# Mutating a minibinder against BolA

The target is the DNA-binding transcriptional regulator BolA from a Porticoccaceae bacterium.

Target sequence: MKEPVKNKIVERLTEEFNPDFLEVINESSSHSVPLGSESHFKVILVSESFVGLNLVQRHRRVYSALSHEMENQIHALTMQTLAPKEWEDQGLKIHNSPVCLSEKV

Starting minibinder: DESLKREITRYLRRKFGLDDSFEIVVDLVKDKNGRRRIVIMLFKTDKNGNTTVLMFPMPANESNFEKEIERFRDAIREFMREQ

Structure prediction before any mutation:
């Protein structure tokens, strides 16, 4: 299994959130983090489950879903959590800075 | 404890040079086993309105929170570099 931590994150978030969109990326899109390559993930998670929740509440739910992995395998997680409407709105703003996935802005 | 949350926030800003463009939230949560943890969340909103969060946990026993935070130094620095 090439990316066991990444695959477990995908599994847990899919089970918990039934996402409309889920992307789990090794945080480094380049060759910059040799030791921490599986300790820092970037996640984009879009789910109806986030409707009505503020960012702290959303991230509490994400932590709960990933608590085992966060305690044992992941040191830190970088993420965006969106309701589907927010993601559509964000897509309109992204047209002003069109980028490939994993590009930082 | 609000005093501890403020102390951790102040430390993070000074140690890493986190200016006001970063929001720092220190939260108490329970994991799936009911164990209490401190979860630190660093929020950064970019010019397009997109908010990215770096999240990491540490033990709720904070007698040496500086040492615990140091374990995440590279993750914090990488997060700041990406912004």
């Amino acid at each position: 299994m090439k990316e066991p931590v990444k695959n477990k994150i995908v599994e847990r978030l899919t089970e918990e959130f039934n996402p409309d969109f889920l992307e789990v990326i090794n945080e480094s899109s380049s060759h910059s983090v040799p030791l921490g390559s599986e300790s820092h993930f970037k996640v984009i998670l879009v789910s109806e489950s986030f409707v009505g929740l503020n960012l702290v509440q959303r991230h509490r739910r994400v932590y709960s879903a990933l608590s085992h992995e966060m305690e044992n395998q992941i040191h830190a997680l970088t993420m965006q959590t969106l309701a589907p409407k927010e993601w559509e709105d964000q897509g309109l703003k992204i047209h002003n800075s069109p980028v490939c996935l994993s590009e930082k802005v | 404890d609000e005093s501890l949350k403020r102390e951790i926030t102040r430390y993070l800003r000074r140690k890493f040079g986190l200016d006001d463009s970063f929001e720092i939230v220190v939260d108490l949560v329970k994991d799936k086993n009911g164990r209490r943890r401190i979860v630190i969340m660093l929020f950064k909103t970019d010019k397009n309105g997109n908010t990215t969060v770096l999240m990491f946990p540490m033990p709720a026993n904070e007698s040496n929170f500086e040492k615990e935070i140091e374990r995440f130094r590279d993750a914090i620095r990488e997060f700041m570099r990406e912004q």

All structures and outcomes here are computed predictions, not laboratory measurements.

## The binder's strands and the target's helical face

The first mutant combined D27M and V29D in the binder's first strand, where Asp27 formed a salt bridge with target Arg60 and Val29 rested against target Tyr63. It ranked lower than the starting design, which remained the working design. Met27 still touched Arg60, but Asp29 only grazed Arg60 and Tyr63. Losing either the charge pair or the hydrophobic contact could have been responsible.

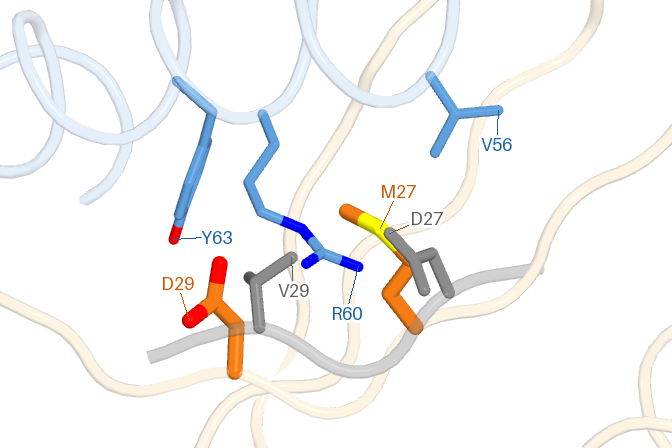
D27M and V29D near target Val56, Arg60 and Tyr63, with old side chains gray, new ones orange and target residues blue. The close-ups each come from a single predicted structure, whose polar contacts are dashed; the text goes by what most predictions agree on, which may be fewer bonds.

I40V, V53A and E66K came next. Of the original residues, only Val53, in the third strand, consistently met the target, touching His59 and hydrogen-bonding backbone to backbone with Met79. Predicted affinity increased, and this became the working design. Ala53 kept both interactions, while Val40 and Lys66 made no lasting contact. Elsewhere, contacts appeared with target His31, His75 and Lys93. Alanine may have fitted more easily, though no mutation could be credited individually.

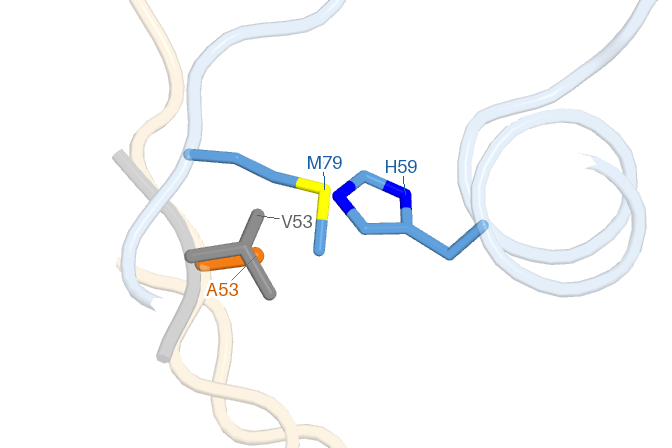
V53A beside target His59 and Met79.

A53I then enlarged that alanine next to target His59 and Met79. The modelled interaction became much weaker, so alanine stayed. Ile53 made the same contacts, but binder Phe43 lost touch with His59, suggesting that the branched side chain crowded its surroundings.

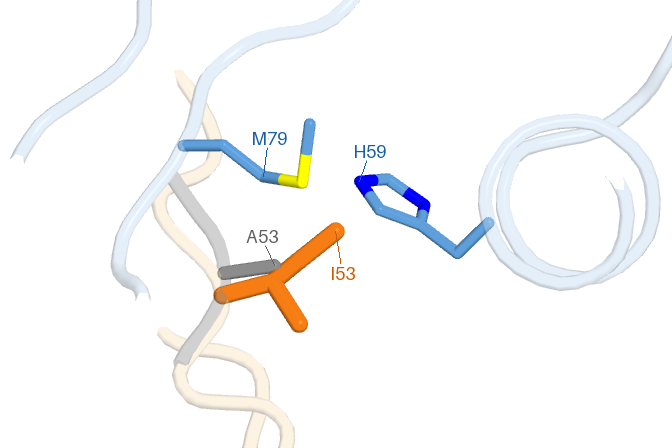
A53I beside target His59 and Met79.

Another mutant carried M55F, E78D and E82L. Binder Met55 lay against target His59, Tyr63 and Met79 and paired with the Leu77 backbone. In the binder's second helix, Glu78 touched target His31, and just beyond it Glu82 formed a salt bridge with target Lys42 while sitting near the like-charged Glu27. The mutant was far inferior by the score. Phe55 added contacts with target Met70 and Leu77, and Asp78 hydrogen-bonded to His31, but Leu82 lost contact. An ill-fitting ring or the missing salt bridge may have outweighed the gains.

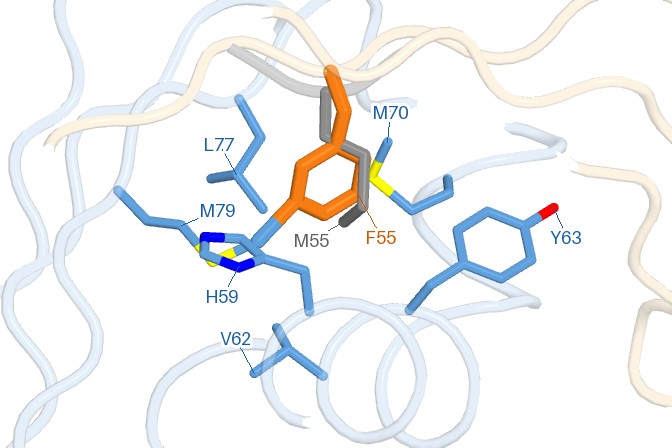
M55F among target His59, Val62, Tyr63, Met70, Leu77 and Met79.

## Around target His75 and the paired strands

F72K replaced a phenylalanine in the binder's second helix that leaned on target His75. It outperformed the working design in silico and took its place. Lys72 preserved the contact and added hydrogen bonds to the histidine's side chain and backbone. This loop site probably suited a flexible donor better than a nonpolar ring.

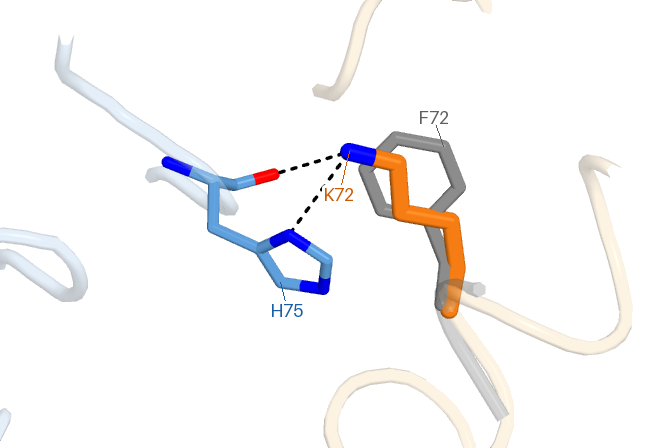
F72K beside target His75.

K32R and A53Y changed a binder loop lysine that brushed target Ser67 and the alanine beside target His59 and Met79. Predicted affinity decreased. Tyr53 hydrogen-bonded to target Thr81, but binder Phe43 lost its contacts with target Val56 and His59, again suggesting crowding. Arg32 gained a backbone hydrogen bond to Ser67 while approaching the like-charged target Arg12, another possible cost.

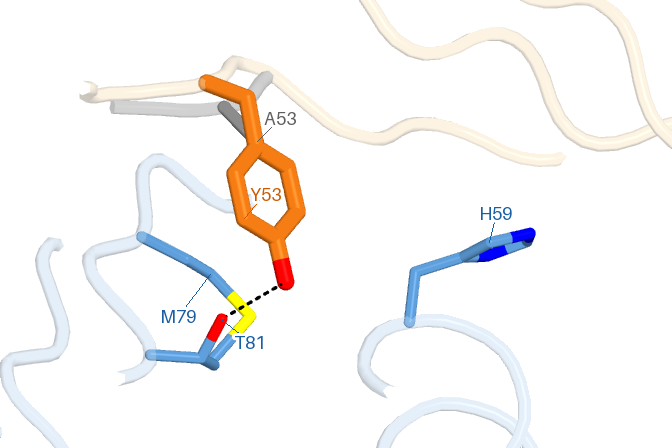
A53Y with target His59, Met79 and Thr81.

R71Y altered a helix residue whose backbone hydrogen-bonded to target His75. The ranking was essentially unchanged, and arginine stayed. Tyr71 made the same bond, which presumably depended little on the side chain.

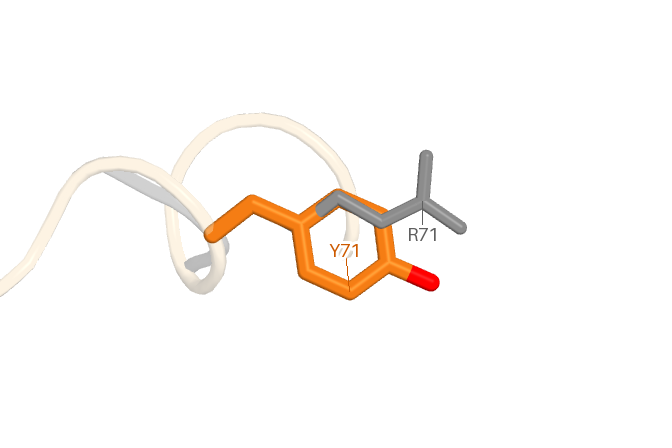
R71Y, with no target residue close enough to be drawn.

K32S was paired with P57T. Binder Lys32 had only slight contact with target Ser67, while Pro57, in the third strand, sat against target Tyr63 and Met70. The modelled interaction grew stronger, and both mutations joined the working design. Ser32 had no persistent target contact, and Thr57 kept the proline's partners. The contacts did not explain the gain, although threonine generally suits a strand better than proline does.

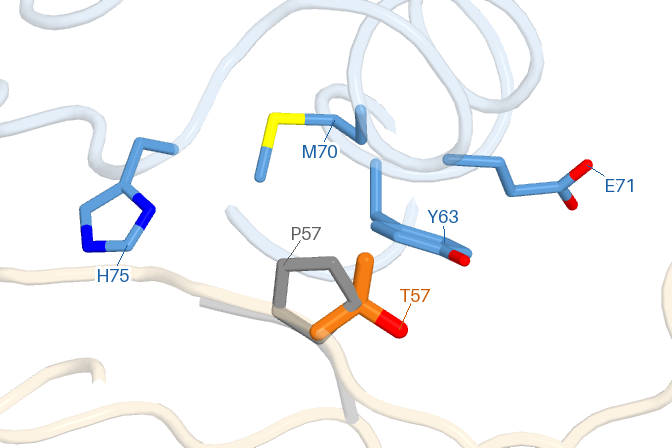
P57T with target Tyr63, Met70, Glu71 and His75.

N50G, F56Y and K72P were tested together. Binder Asn50 touched target Gln90, Phe56 skimmed target Met70, His75 and Ala76, and Lys72 hydrogen-bonded to His75. This mutant underperformed in silico. Gly50 lost its contact, Tyr56 stayed peripheral, and the His75 hydrogen bonds from both positions 71 and 72 vanished. Proline lacks a donor and tends to distort helices, making it a plausible contributor.

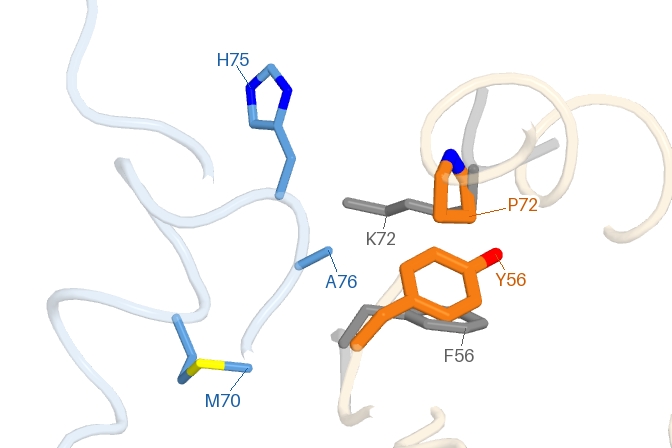
F56Y and K72P near target Met70, His75 and Ala76.

## Along target His59, Tyr63 and Met70

D31R, V39M and T52V spanned the binder's three strands. Asp31 was close to the like-charged target Glu71, Val39 met target Tyr63, and Thr52 lightly touched target Met79 and Gln80. Predicted affinity fell sharply. Arg31 formed a salt bridge with Glu71, Met39 also reached target Arg60, and Val52 remained marginal. However, binder Leu54 and Thr57 lost their respective contacts with target Thr78 and Met70, so the third strand may have been displaced.

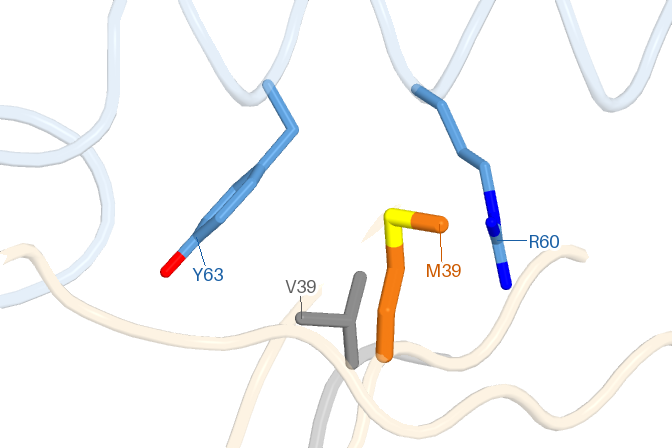
V39M beside target Arg60 and Tyr63.

M41Y replaced a second-strand methionine that touched target His59. The mutant ranked about level, and methionine was retained. Tyr41 also reached target Arg60 and Tyr63, but binder Val29 lost Tyr63, so the ring apparently traded one contact for others.

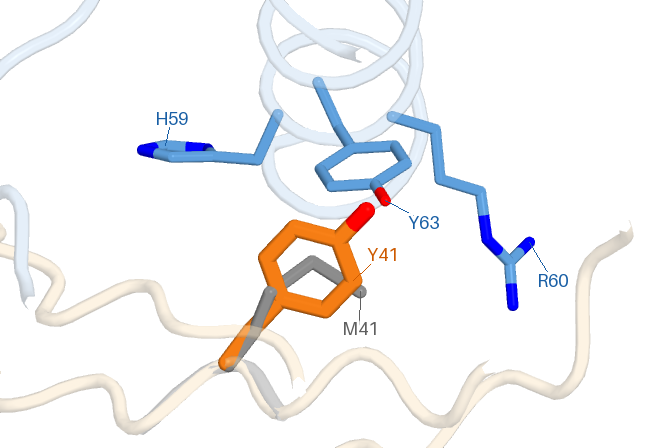
M41Y with target His59, Arg60 and Tyr63.

F56I changed the third-strand ring that skimmed target Met70, His75 and Ala76. Predicted affinity hardly moved, and Phe56 stayed. Ile56 settled against Ala76 and binder Met55 gained contact with target His59, while binder Lys72 lost its bond to the His75 side chain. These shifts may have cancelled out.

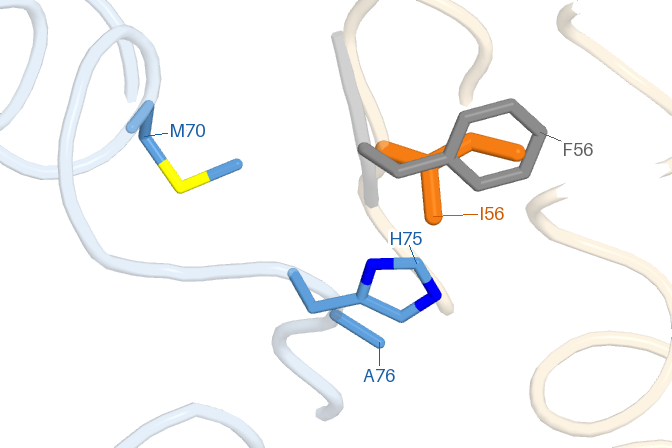
F56I near target Met70, His75 and Ala76.

F43R and M55Q made two hydrophobic binder residues polar. Phe43 covered target Leu55, Val56 and His59, while Met55 nestled among target Tyr63, Met70 and Met79. The result was inferior by the score. Arg43 lost Val56, whereas Gln55 kept its neighbors and added a hydrogen bond to the His59 backbone. Burying polar groups against this largely nonpolar surface probably cost more than the bond returned.

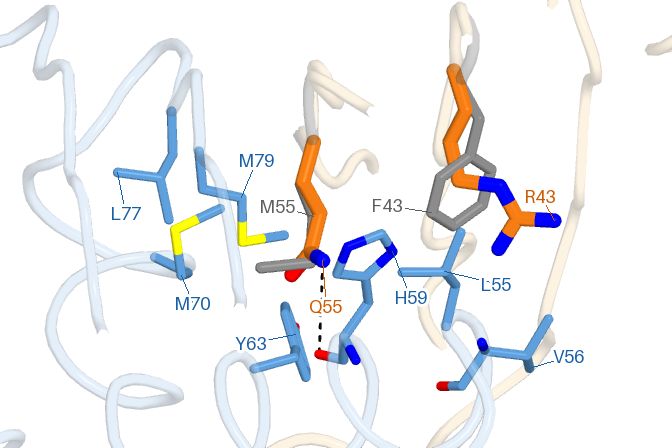
M55Q and F43R with target Leu55, Val56, His59, Tyr63, Met70, Leu77 and Met79.

M55F was tried again with R37E and E78P. Binder Met55 occupied the same hydrophobic site, Arg37 lay against target Glu71, and Glu78 grazed target Ser30 and His31. The mutant ranked far lower. Glu37 hydrogen-bonded to target Tyr63 but put a negative charge near Glu71, Phe55 gained target Leu77 but lost Met70, and Pro78 only brushed His31. Charge repulsion, a rigid ring and a helix proline were all possible causes.

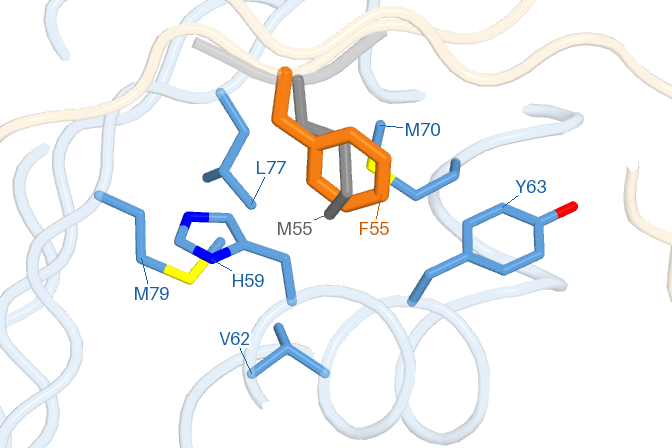
M55F amid target His59, Val62, Tyr63, Met70, Leu77 and Met79.

## The strand pairing and the binder's second helix

M41Q, A53M and A75N changed two binder residues touching target His59, along with a helix alanine in faint contact with target His31, His40 and Ala76. The modelled interaction weakened greatly. Gln41 nearly lost His59, and Asn75 hydrogen-bonded to His40. Met53 leaned on target Met79 while binder Met55 lost it, and the bonds from binder Arg71 and Lys72 to target His75 thinned out. Bulk at position 53 may again have disturbed its neighbors.

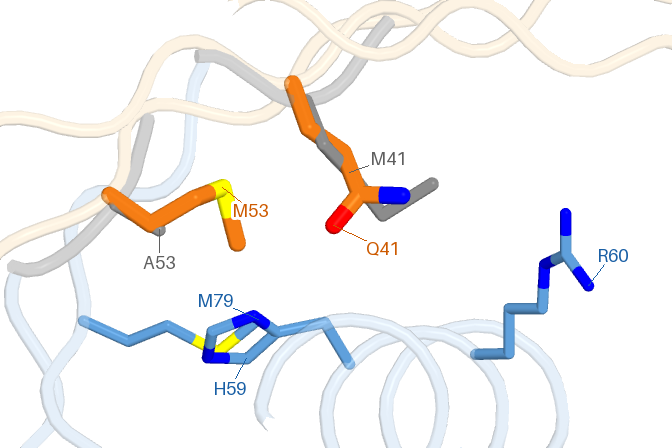
A53M and M41Q near target His59, Arg60 and Met79.

A53G and A75V altered the same two binder alanines, one beside target His59 and the other loosely near target Ala76. In silico, the mutant performed about as well as the working design, which was kept. Gly53 lost His59 but preserved the backbone bond with target Met79, and Val75 rested against Ala76. Position 53 seemed to need smallness more than side-chain contact, though Val75 could have masked a loss.

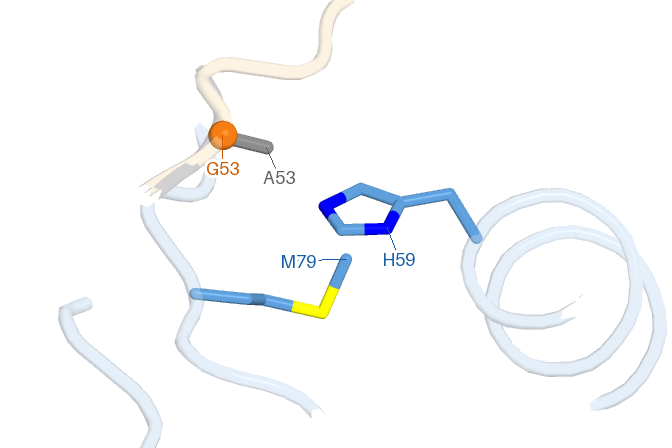
A53G beside target His59 and Met79.

V29L and K72M replaced the binder valine against target Tyr63 and the lysine hydrogen-bonded to target His75. Predicted affinity declined. Leu29 additionally reached target Arg60, and Met72 touched His75 and target Ala76, but positions 71 and 72 lost their hydrogen bonds to His75. This was consistent with a need for a polar tip at position 72, although Leu29 may have contributed.

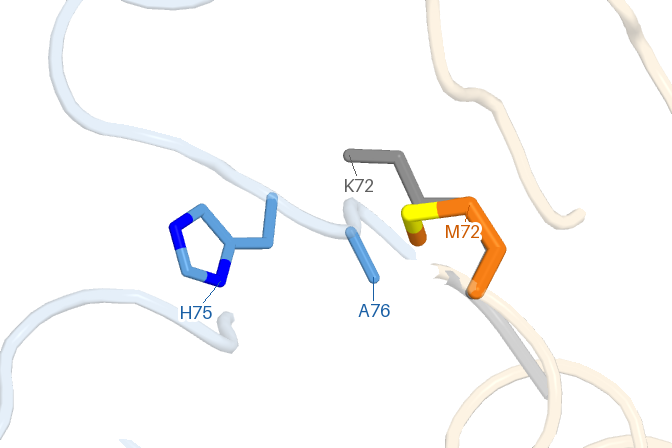
K72M with target His75 and Ala76.

R71N shortened the binder residue whose backbone bonded to target His75. The modelled interaction was little changed, and arginine remained. Like tyrosine, asparagine preserved the bond, implying a tolerant position.

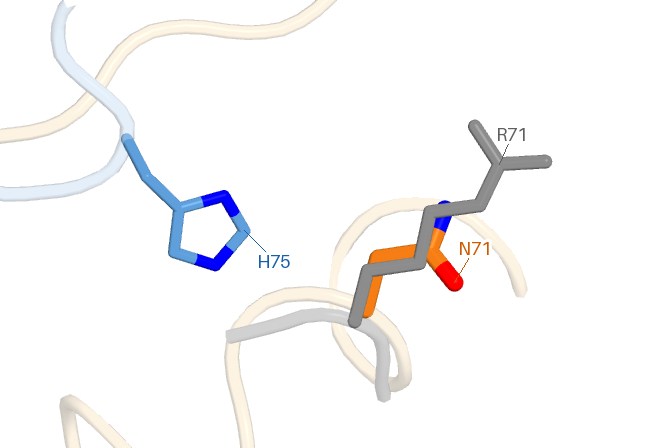
R71N near target His75.

## The complete interface

The best design carried K32S, I40V, V53A, P57T, E66K and F72K. It ranked far higher than the starting design, and its interface was predicted with confidence.

Final sequence: DESLKREITRYLRRKFGLDDSFEIVVDLVKDSNGRRRIVVMLFKTDKNGNTTALMFTMPANESNFKKEIERKRDAIREFMREQ

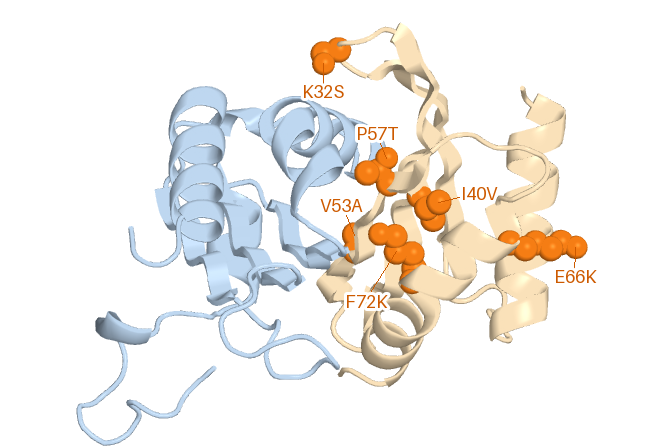
The final complex, with the target pale blue, the binder pale orange and side chains that differ from the start as orange spheres.

The predictions favored a binder strand paired with the target's own, through backbone bonds from binder positions 53 and 55 to target Met79 and Leu77. Position 53 fared best when small, and position 55 as a flexible, nonpolar methionine among target Tyr63, Met70 and Met79. The favored design also had Val29, Val39 and Thr57 against target Tyr63, Phe43 over target Leu55, Val56 and His59, and Asp27 paired with target Arg60. In the binder's helix, lysine was preferred at position 72, where it hydrogen-bonded to target His75. Positions 41, 56 and 71 tolerated the single substitutions tried.

The clearest thing to avoid was bulk at position 53. Mutants with phenylalanine or glutamine at 55, proline in the second helix, or charged residues at 29 or 43 also ranked lower, though each carried other mutations. Extra contacts alone did not raise predicted affinity, and they often came at the expense of existing ones.